# Minibinder design against a Sphingomonadales zinc-binding domain-containing protein

This site on a zinc-binding domain-containing protein from Sphingomonadales poses a mixed chemical problem. A binder has to satisfy exposed backbone groups and cover aromatic and aliphatic side chains, while accommodating the charged residues around them. All structures and binding effects described here are computed, and none has been tested experimentally.

Target sequence: MKQPPFGWIPGRENYMPLRTLFDCALYKVNLRVTCKACDHSRVVDAPGLWWLAERKRWDQDIRTFSRRFYCGECWRKRRFVVRNVKVIQSQEEAEGPLLPGPDKREWKARLSRYRA

Starting binder, 63 residues: QEIEEEIERLLREAKRTGSINKYFDAYFRVSRLVNGKPSGDFFTGLDDMEERIRILIERLRRR

Backbone model:
């Protein structure tokens, strides 16, 4: 029996949880973000978040990165600035407008470093 | 026209002050015009919000 790819979590398996945004981009896993204050939930584009974090030189560890999220729904409804979210890996397609990703050449360069 | 100029003004003010609230003002103003009703989303800071605002402004111009 083959092991699933790194970061594969079918159902509730914690077999190889993804740690970084780059891993999410590599294995095509998105992030479901849920606001702990208002329960609003959206699936966000992890590859786009990876490219943003890469350009900004931010820490790509998912737990660290998750502290950067602002809940737009809390502001829309209550004008509160809320940064209190839960982040779970998701196979679902990202919702809403996508952030720009790397061009094809840049992505190939990153894959080359991974495989070296 | 005048609406696009107002949104650009809001974005300039947001950038001048660095205020997350002013970025939210600009975002939801343009999102309402483009999408009919705004949807809550999650944002990772000011650069993310500016990028999204600019995308929506471009969609507004192409109406």
């Amino acid at each position: 029996m083959k092991q699933p790819p790194f970061g594969w979590i079918p159902g509730r398996e914690n077999y190889m949880p993804l740690r970084t945004l780059f891993d999410c981009a590599l294995y095509k896993v998105n992030l479901r973000v849920t606001c702990k204050a208002c329960d609003h939930s959206r699936v966000v584009d992890a590859p786009g978040l990876w490219w943003l974090a890469e350009r900004k030189r931010w820490d790509q560890d998912i737990r660290t990165f998750s502290r950067r999220f602002y809940c737009g729904e809390c502001w829309r409804k209550r004008r509160f600035v809320v940064r209190n979210v839960k982040v779970i890996q998701s196979q679902e397609e990202a919702e809403g407008p996508l952030l720009p990703g790397p061009d094809k050449r840049e992505w190939k360069a990153r894959l080359s470093r991974y495989r070296a | 026209q005048e609406i696009e100029e107002e949104i650009e003004r809001l974005l300039r003010e947001a950038k001048r002050t660095g205020s997350i609230n002013k970025y939210f003002d600009a975002y939801f103003r343009v999102s309402r015009l483009v999408n009919g009703k705004p949807s809550g989303d999650f944002f990772t800071g000011l650069d993310d919000m500016e990028e999204r605002i600019r995308i929506l402004i471009e969609r507004l111009r192409r109406r």

The binder meets the target with its second and third helices and the short strand and loops between them. Each step mutates the parent sequence, meaning the best design so far, and is compared with it.

## Step 1: F42->S + G45->V

On the binder's strand, F42 sits in a pocket that includes target V33, C35, F69, C71 and V85, while G45 in the next loop grazes target R68 and Y70. The pair is predicted to impair binding and is dropped. The variant cannot be placed reliably on the target. Serine may leave the pocket empty, though valine could also strain the loop.

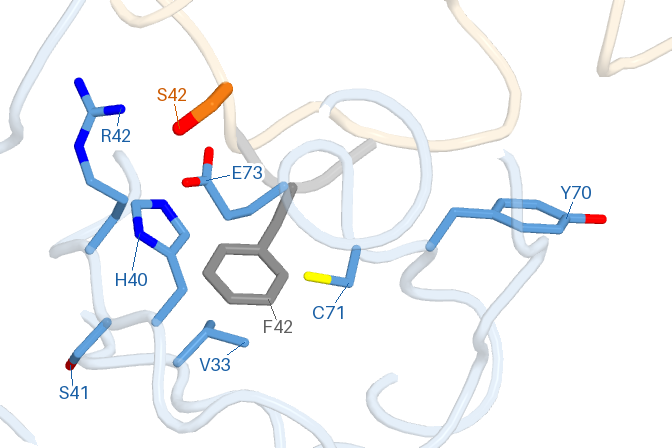
F42->S laid onto the parent's pose, with the old side chain gray, the new one orange, and target residues including V33, H40 and C71 blue. Here and below, any dashes link polar atoms that lie close in one sampled model; some don't hold up in repeat predictions, and the text doesn't count them.

## Step 2: I20->M + T44->E

Binder I20, in helix 2, touches target Y70 and V81, and the strand's T44 lies against target F65 and F69. This variant is predicted to bind worse and is set aside. Its position on the target is uncertain. Burying a carboxylate beside aromatic rings could be costly, but methionine may contribute too.

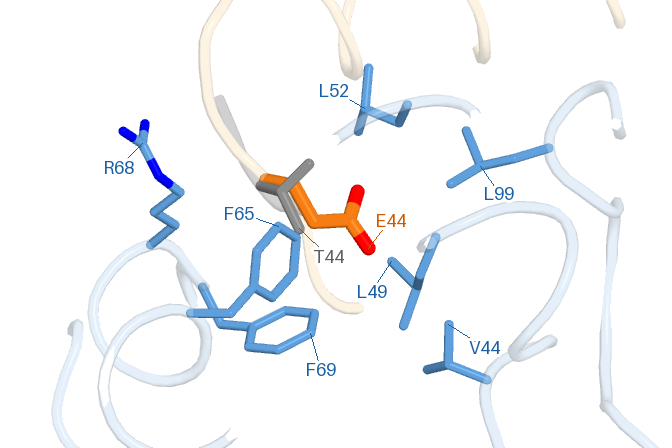
T44->E among target L49, L52, F65 and F69.

## Step 3: F43->I + E51->D

Binder F43 pairs its backbone with target Y70 and rests on G72, while E51 in helix 3 touches target P100. Affinity is expected to fall, so the parent sequence stays. I43 keeps the backbone bond but loses G72, and binder I20 loses target V81. New salt bridges, from binder D51 and D25 to target R55 and R79 respectively, apparently fail to offset the lost packing.

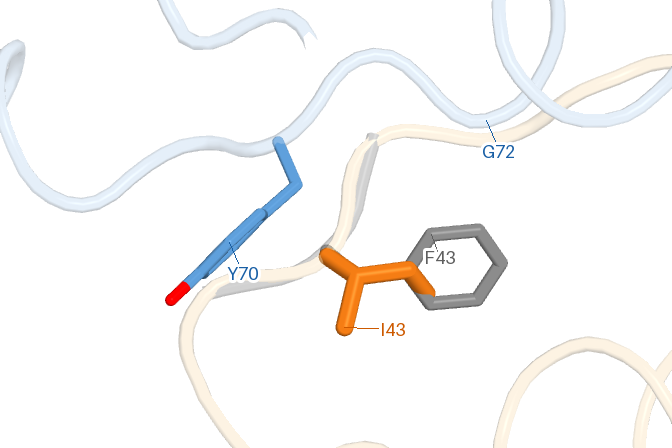
F43->I beside target Y70 and G72.

## Step 4: N21->Q + F24->L

In binder helix 2, N21 hydrogen-bonds to target W75, and F24 covers target G72 and W75. The mutations are expected to reduce affinity and are discarded. Q21 lies against target W75 and V81, the hydrogen bond passes to binder D25, and L24 retains only W75. Leucine may cover this helical surface less well than a flat ring.

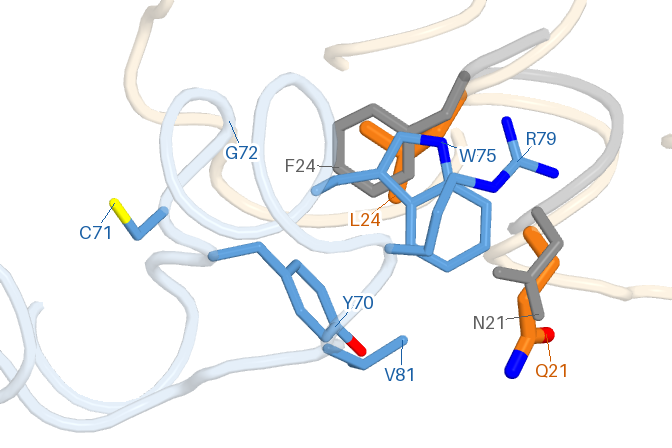
N21->Q + F24->L with target G72, W75, R79 and V81.

## Step 5: N21->D + T44->A

Binder N21 is a hydrogen-bond partner of target W75, and binder T44 contacts target F65 and F69. Together the mutations are predicted to improve binding greatly, and both enter the parent sequence. The new residues keep the same partners, so contacts alone do not explain the gain. Alanine may avoid burying a hydroxyl, and aspartate may accept the indole hydrogen bond more strongly, but neither is tested alone.

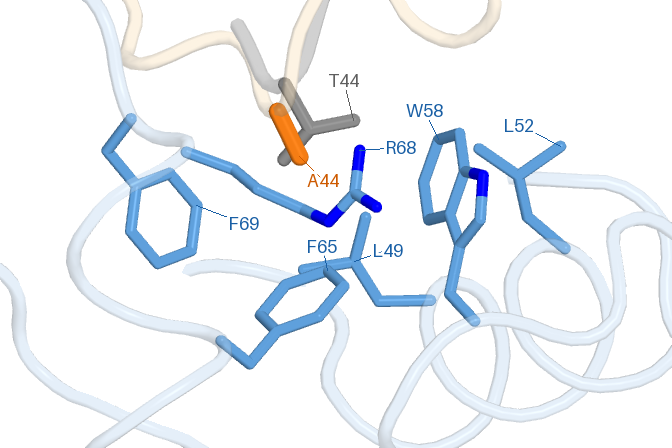
T44->A near target W58, F65 and F69.

## Step 6: D21->F + F43->W

Larger aromatics replace binder D21, which hydrogen-bonds to target W75, and F43, which meets target Y70 and G72. The result is predicted to bind worse and is not kept. W43 preserves those contacts, but F21 trades the hydrogen bond for contact with target V81, and binder F24 and F28 lose G72. The missing bond or crowding by tryptophan could be responsible.

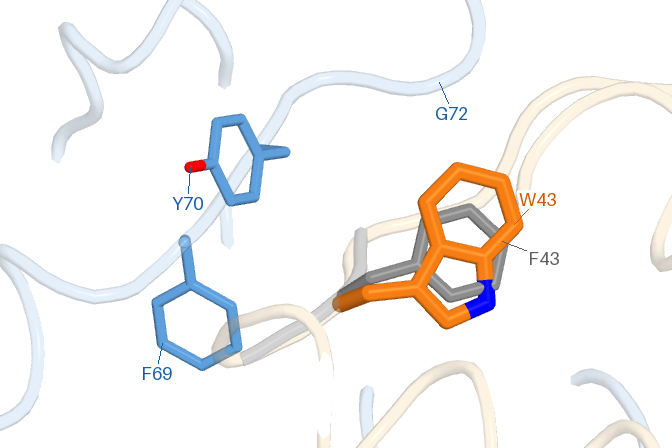
F43->W with target F69, Y70 and G72.

## Step 7: L46->R

L46, at the start of binder helix 3, has no lasting contact with the target. Arginine here is predicted to improve binding and is carried forward. It only brushes target Y70, which explains little. A charged side chain may simply suit this peripheral position better than a hydrophobic one.

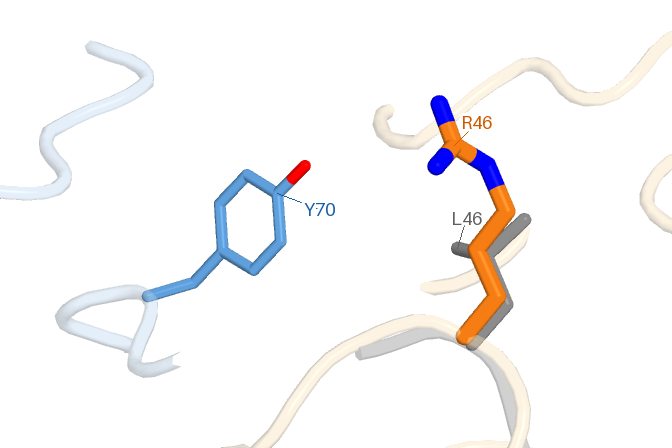
L46->R near target Y70.

## Step 8: D41->F + F43->A

Binder D41 and F43 form backbone hydrogen bonds with target G72 and Y70 respectively, and F43 also leans on G72. The combination is expected to reduce affinity, leaving the parent sequence unchanged. Both bonds survive and F41 gains packing against G72, but binder A43 and F28 lose theirs. Binder G40 also loses its bond to target H40. Removing the F43 ring may loosen its neighbors.

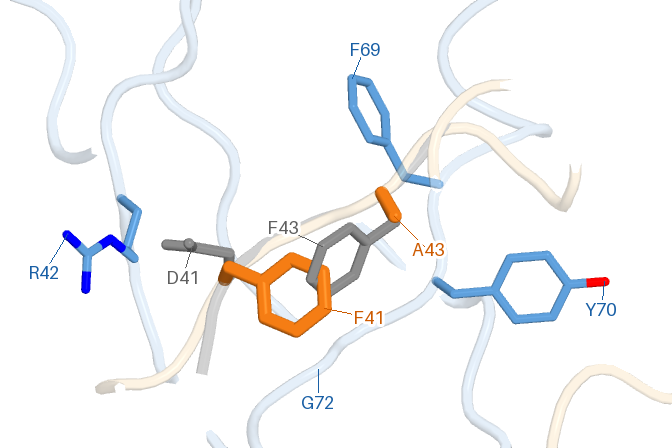
D41->F + F43->A with target R42, F69, Y70 and G72.

## Step 9: D21->F + F43->I

The mutations replace binder D21, bonded to target W75, and F43, which lies along target Y70 and G72. Binding is predicted to be far worse, and neither is retained. F21 touches target W75 and V81 without the hydrogen bond, I43 keeps only its backbone pairing, and binder D47 loses its salt bridge to target K56. These polar and packing losses plausibly add up.

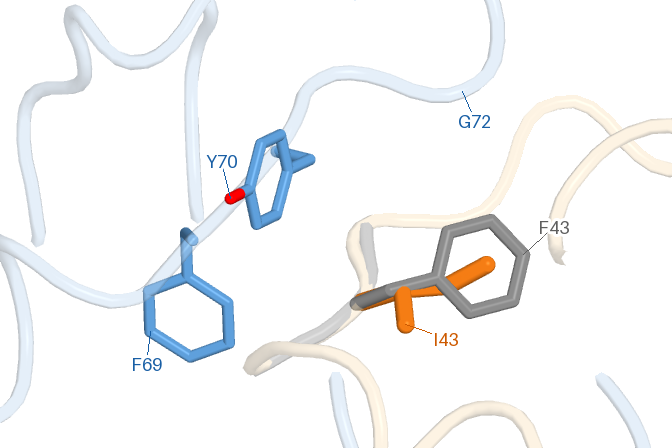
F43->I next to target F69, Y70 and G72.

## Step 10: S19->D

S19 sits in the loop before binder helix 2, without a persistent target partner. Predicted binding is essentially unchanged, and serine stays. Aspartate finds no partner either, which probably accounts for the tolerance.

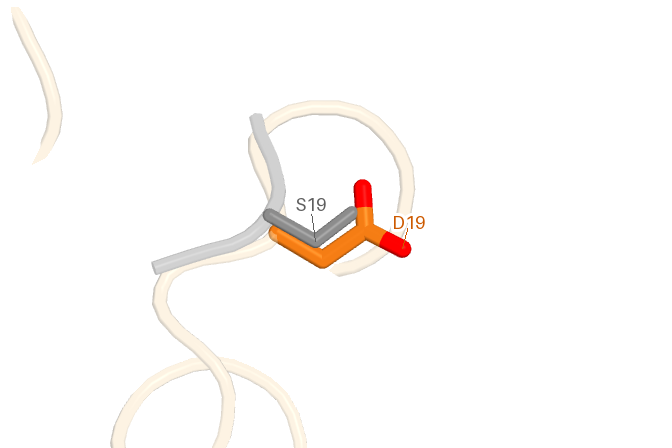
S19->D, with no target residue close enough to draw.

## Step 11: D47->E

In binder helix 3, D47 touches target K56 and W58 and forms a salt bridge with the lysine. Expected affinity is about the same, so the parent sequence keeps aspartate. E47 touches both residues but lacks the bridge, suggesting that this ion pair alone contributes little.

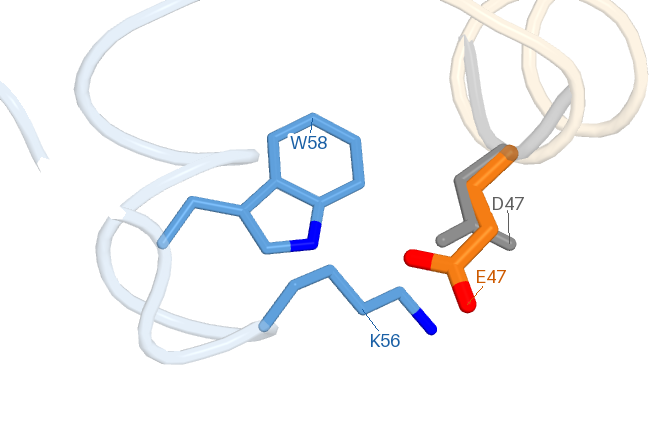
D47->E beside target K56 and W58.

## Step 12: D41->H

Binder D41 engages target G72 through its backbone. Histidine is predicted to bind about equally well and is not adopted. The bond persists, as it needs no particular side chain. Binder R52 gains contacts with target P97 and L99, to no evident benefit.

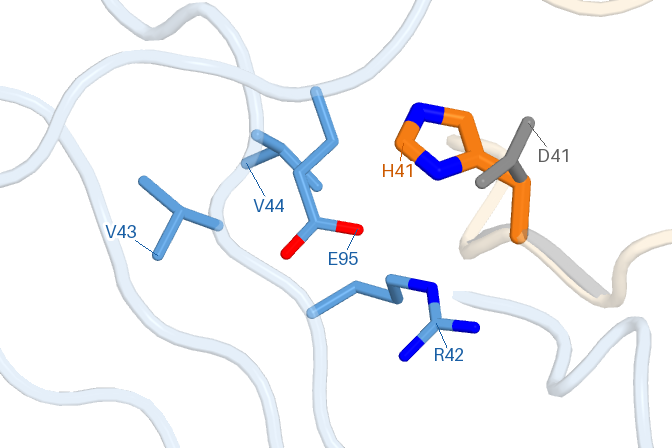
D41->H with target R42, V43, V44 and E95.

## Step 13: R52->W + I55->W

Binder helix 3 faces a proline-rich target loop, where R52 skims target P97 and L99 and I55 rests on L99. The two tryptophans are predicted to impair binding severely and are dropped. Both settle against P97, neither holds L99, and binder R59 loses P97. The rings may be too bulky for the helix to fit along the loop.

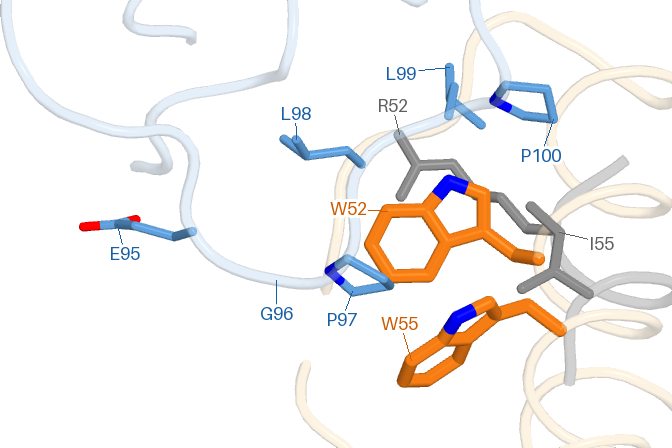
R52->W + I55->W along the target loop from E95 to P100.

## Step 14: S39->K + R52->K

Binder S39, in the loop before the strand, lightly touches target R42, E73 and R76, and binder R52 is similarly marginal at target P97 and L99. The lysines are expected to enhance affinity, and both join the parent sequence. K39 remains peripheral, whereas K52 settles onto P97 and L99, and binder L56 replaces R59 against P97. A closer fit to this loop is a plausible cause, although K39 may share the credit.

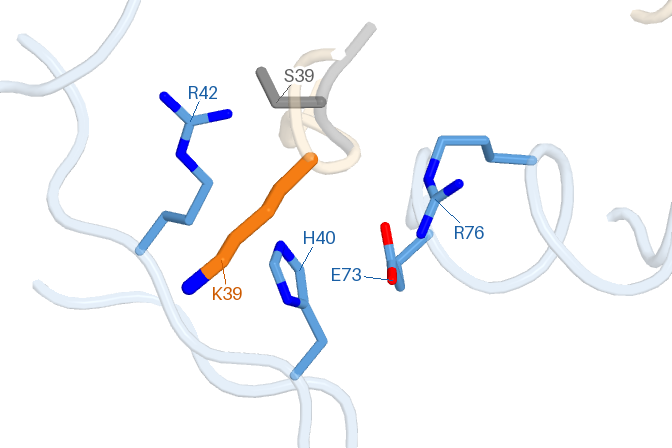
S39->K near target H40, R42, E73 and R76.

## Step 15: F24->S + F42->Y

Binder F24 now spans target Y70, G72 and W75, and F42 fills the pocket among the target's strands. This variant is predicted to bind far worse and is discarded. No dependable binding geometry emerges. Serine would remove much of helix 2's aromatic cover, but this step cannot separate that loss from the added hydroxyl in the pocket.

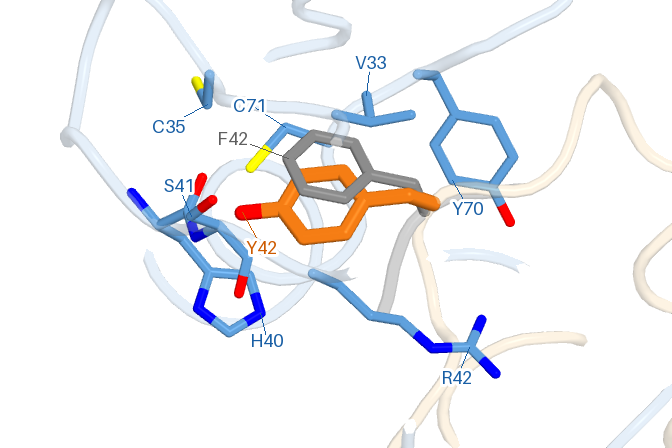
F42->Y among target V33, C35, H40 and C71.

## Step 16: G40->S + F42->Y

The backbone of binder G40 hydrogen-bonds to target H40, R42 and E73, next to the pocket holding binder F42. Little change in affinity is expected, and the parent sequence stands. S40 keeps the backbone bond to target R42 and bonds to E73 and R76. Y42 stays in the pocket and bonds to the backbone of target C35 and H40. These bonds may only repay the cost of shedding water. Tyrosine's tolerance here points to F24->S as the likelier problem in step 15.

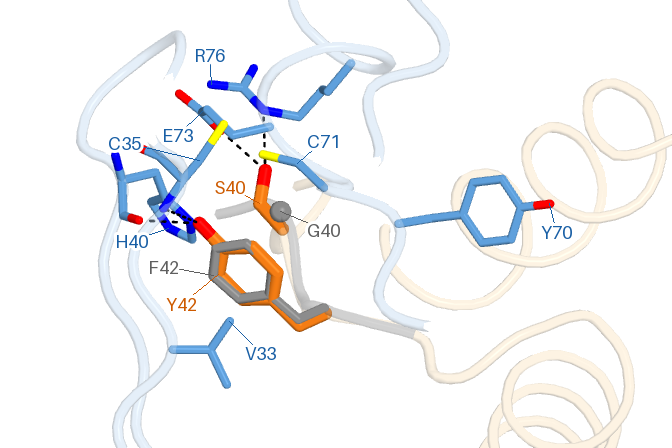
G40->S + F42->Y with target C35, H40, E73 and R76.

## Step 17: F42->W + G45->L

Binder F42 occupies the pocket, and G45 now pairs its backbone with target R68. The mutations are expected to reduce affinity sharply and are not kept. W42 adds contacts with target V44 and Y70 and a bond to the V33 backbone. L45 touches target W58 but loses the R68 bond, and binder I55 loses target L99. An overfilled pocket or a loop that needs glycine's flexibility could outweigh the added contacts.

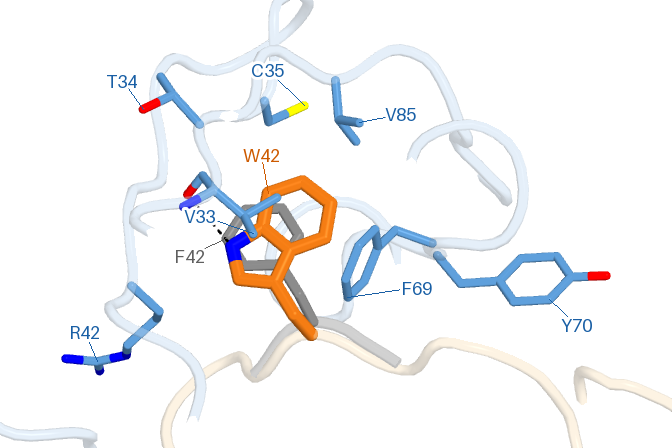
F42->W among target V33, C35, F69 and V85.

## The final design and what this target wants

The best design overall comes from step 14 and carries N21->D + S39->K + T44->A + L46->R + R52->K. It is predicted to bind far better than the starting binder, and its interface is modeled with confidence.

Final sequence: QEIEEEIERLLREAKRTGSIDKYFDAYFRVSRLVNGKPKGDFFAGRDDMEEKIRILIERLRRR

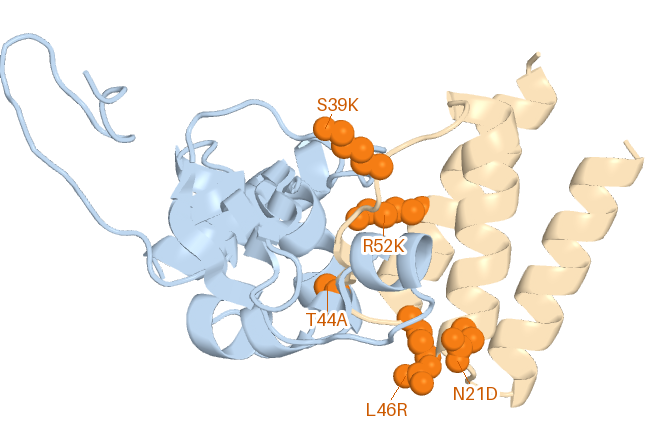
The final complex, with the target pale blue, the binder pale orange, and side chains that differ from the start as orange spheres.

The predictions favor a binder segment whose backbone at positions 41, 43 and 45 pairs with target G72, Y70 and R68, while F42 fills the neighboring pocket. Tyrosine at 42 is tolerated alongside S40. Phenylalanine at 43, a small nonpolar residue at 44 and glycine at 45 are the best-supported choices, although all were varied only in paired mutations.

On either side, the models favor binder F24 and F28 against target W75, with aspartate at 21 accepting its hydrogen bond, and binder K52, I55 and L56 along target P97 and L99. Arginine is preferred to leucine at binder position 46, while positions 19, 41 and 47 tolerate the polar replacements tried.

The predictions argue against combinations that strip the binder's rings at 24, 42 or 43, put phenylalanine at 21 or a charge at 44, or bring tryptophan into 42, 43, 52 or 55. Extra salt bridges and hydrogen bonds are no assurance of better predicted binding, especially when existing packing or backbone pairing is lost.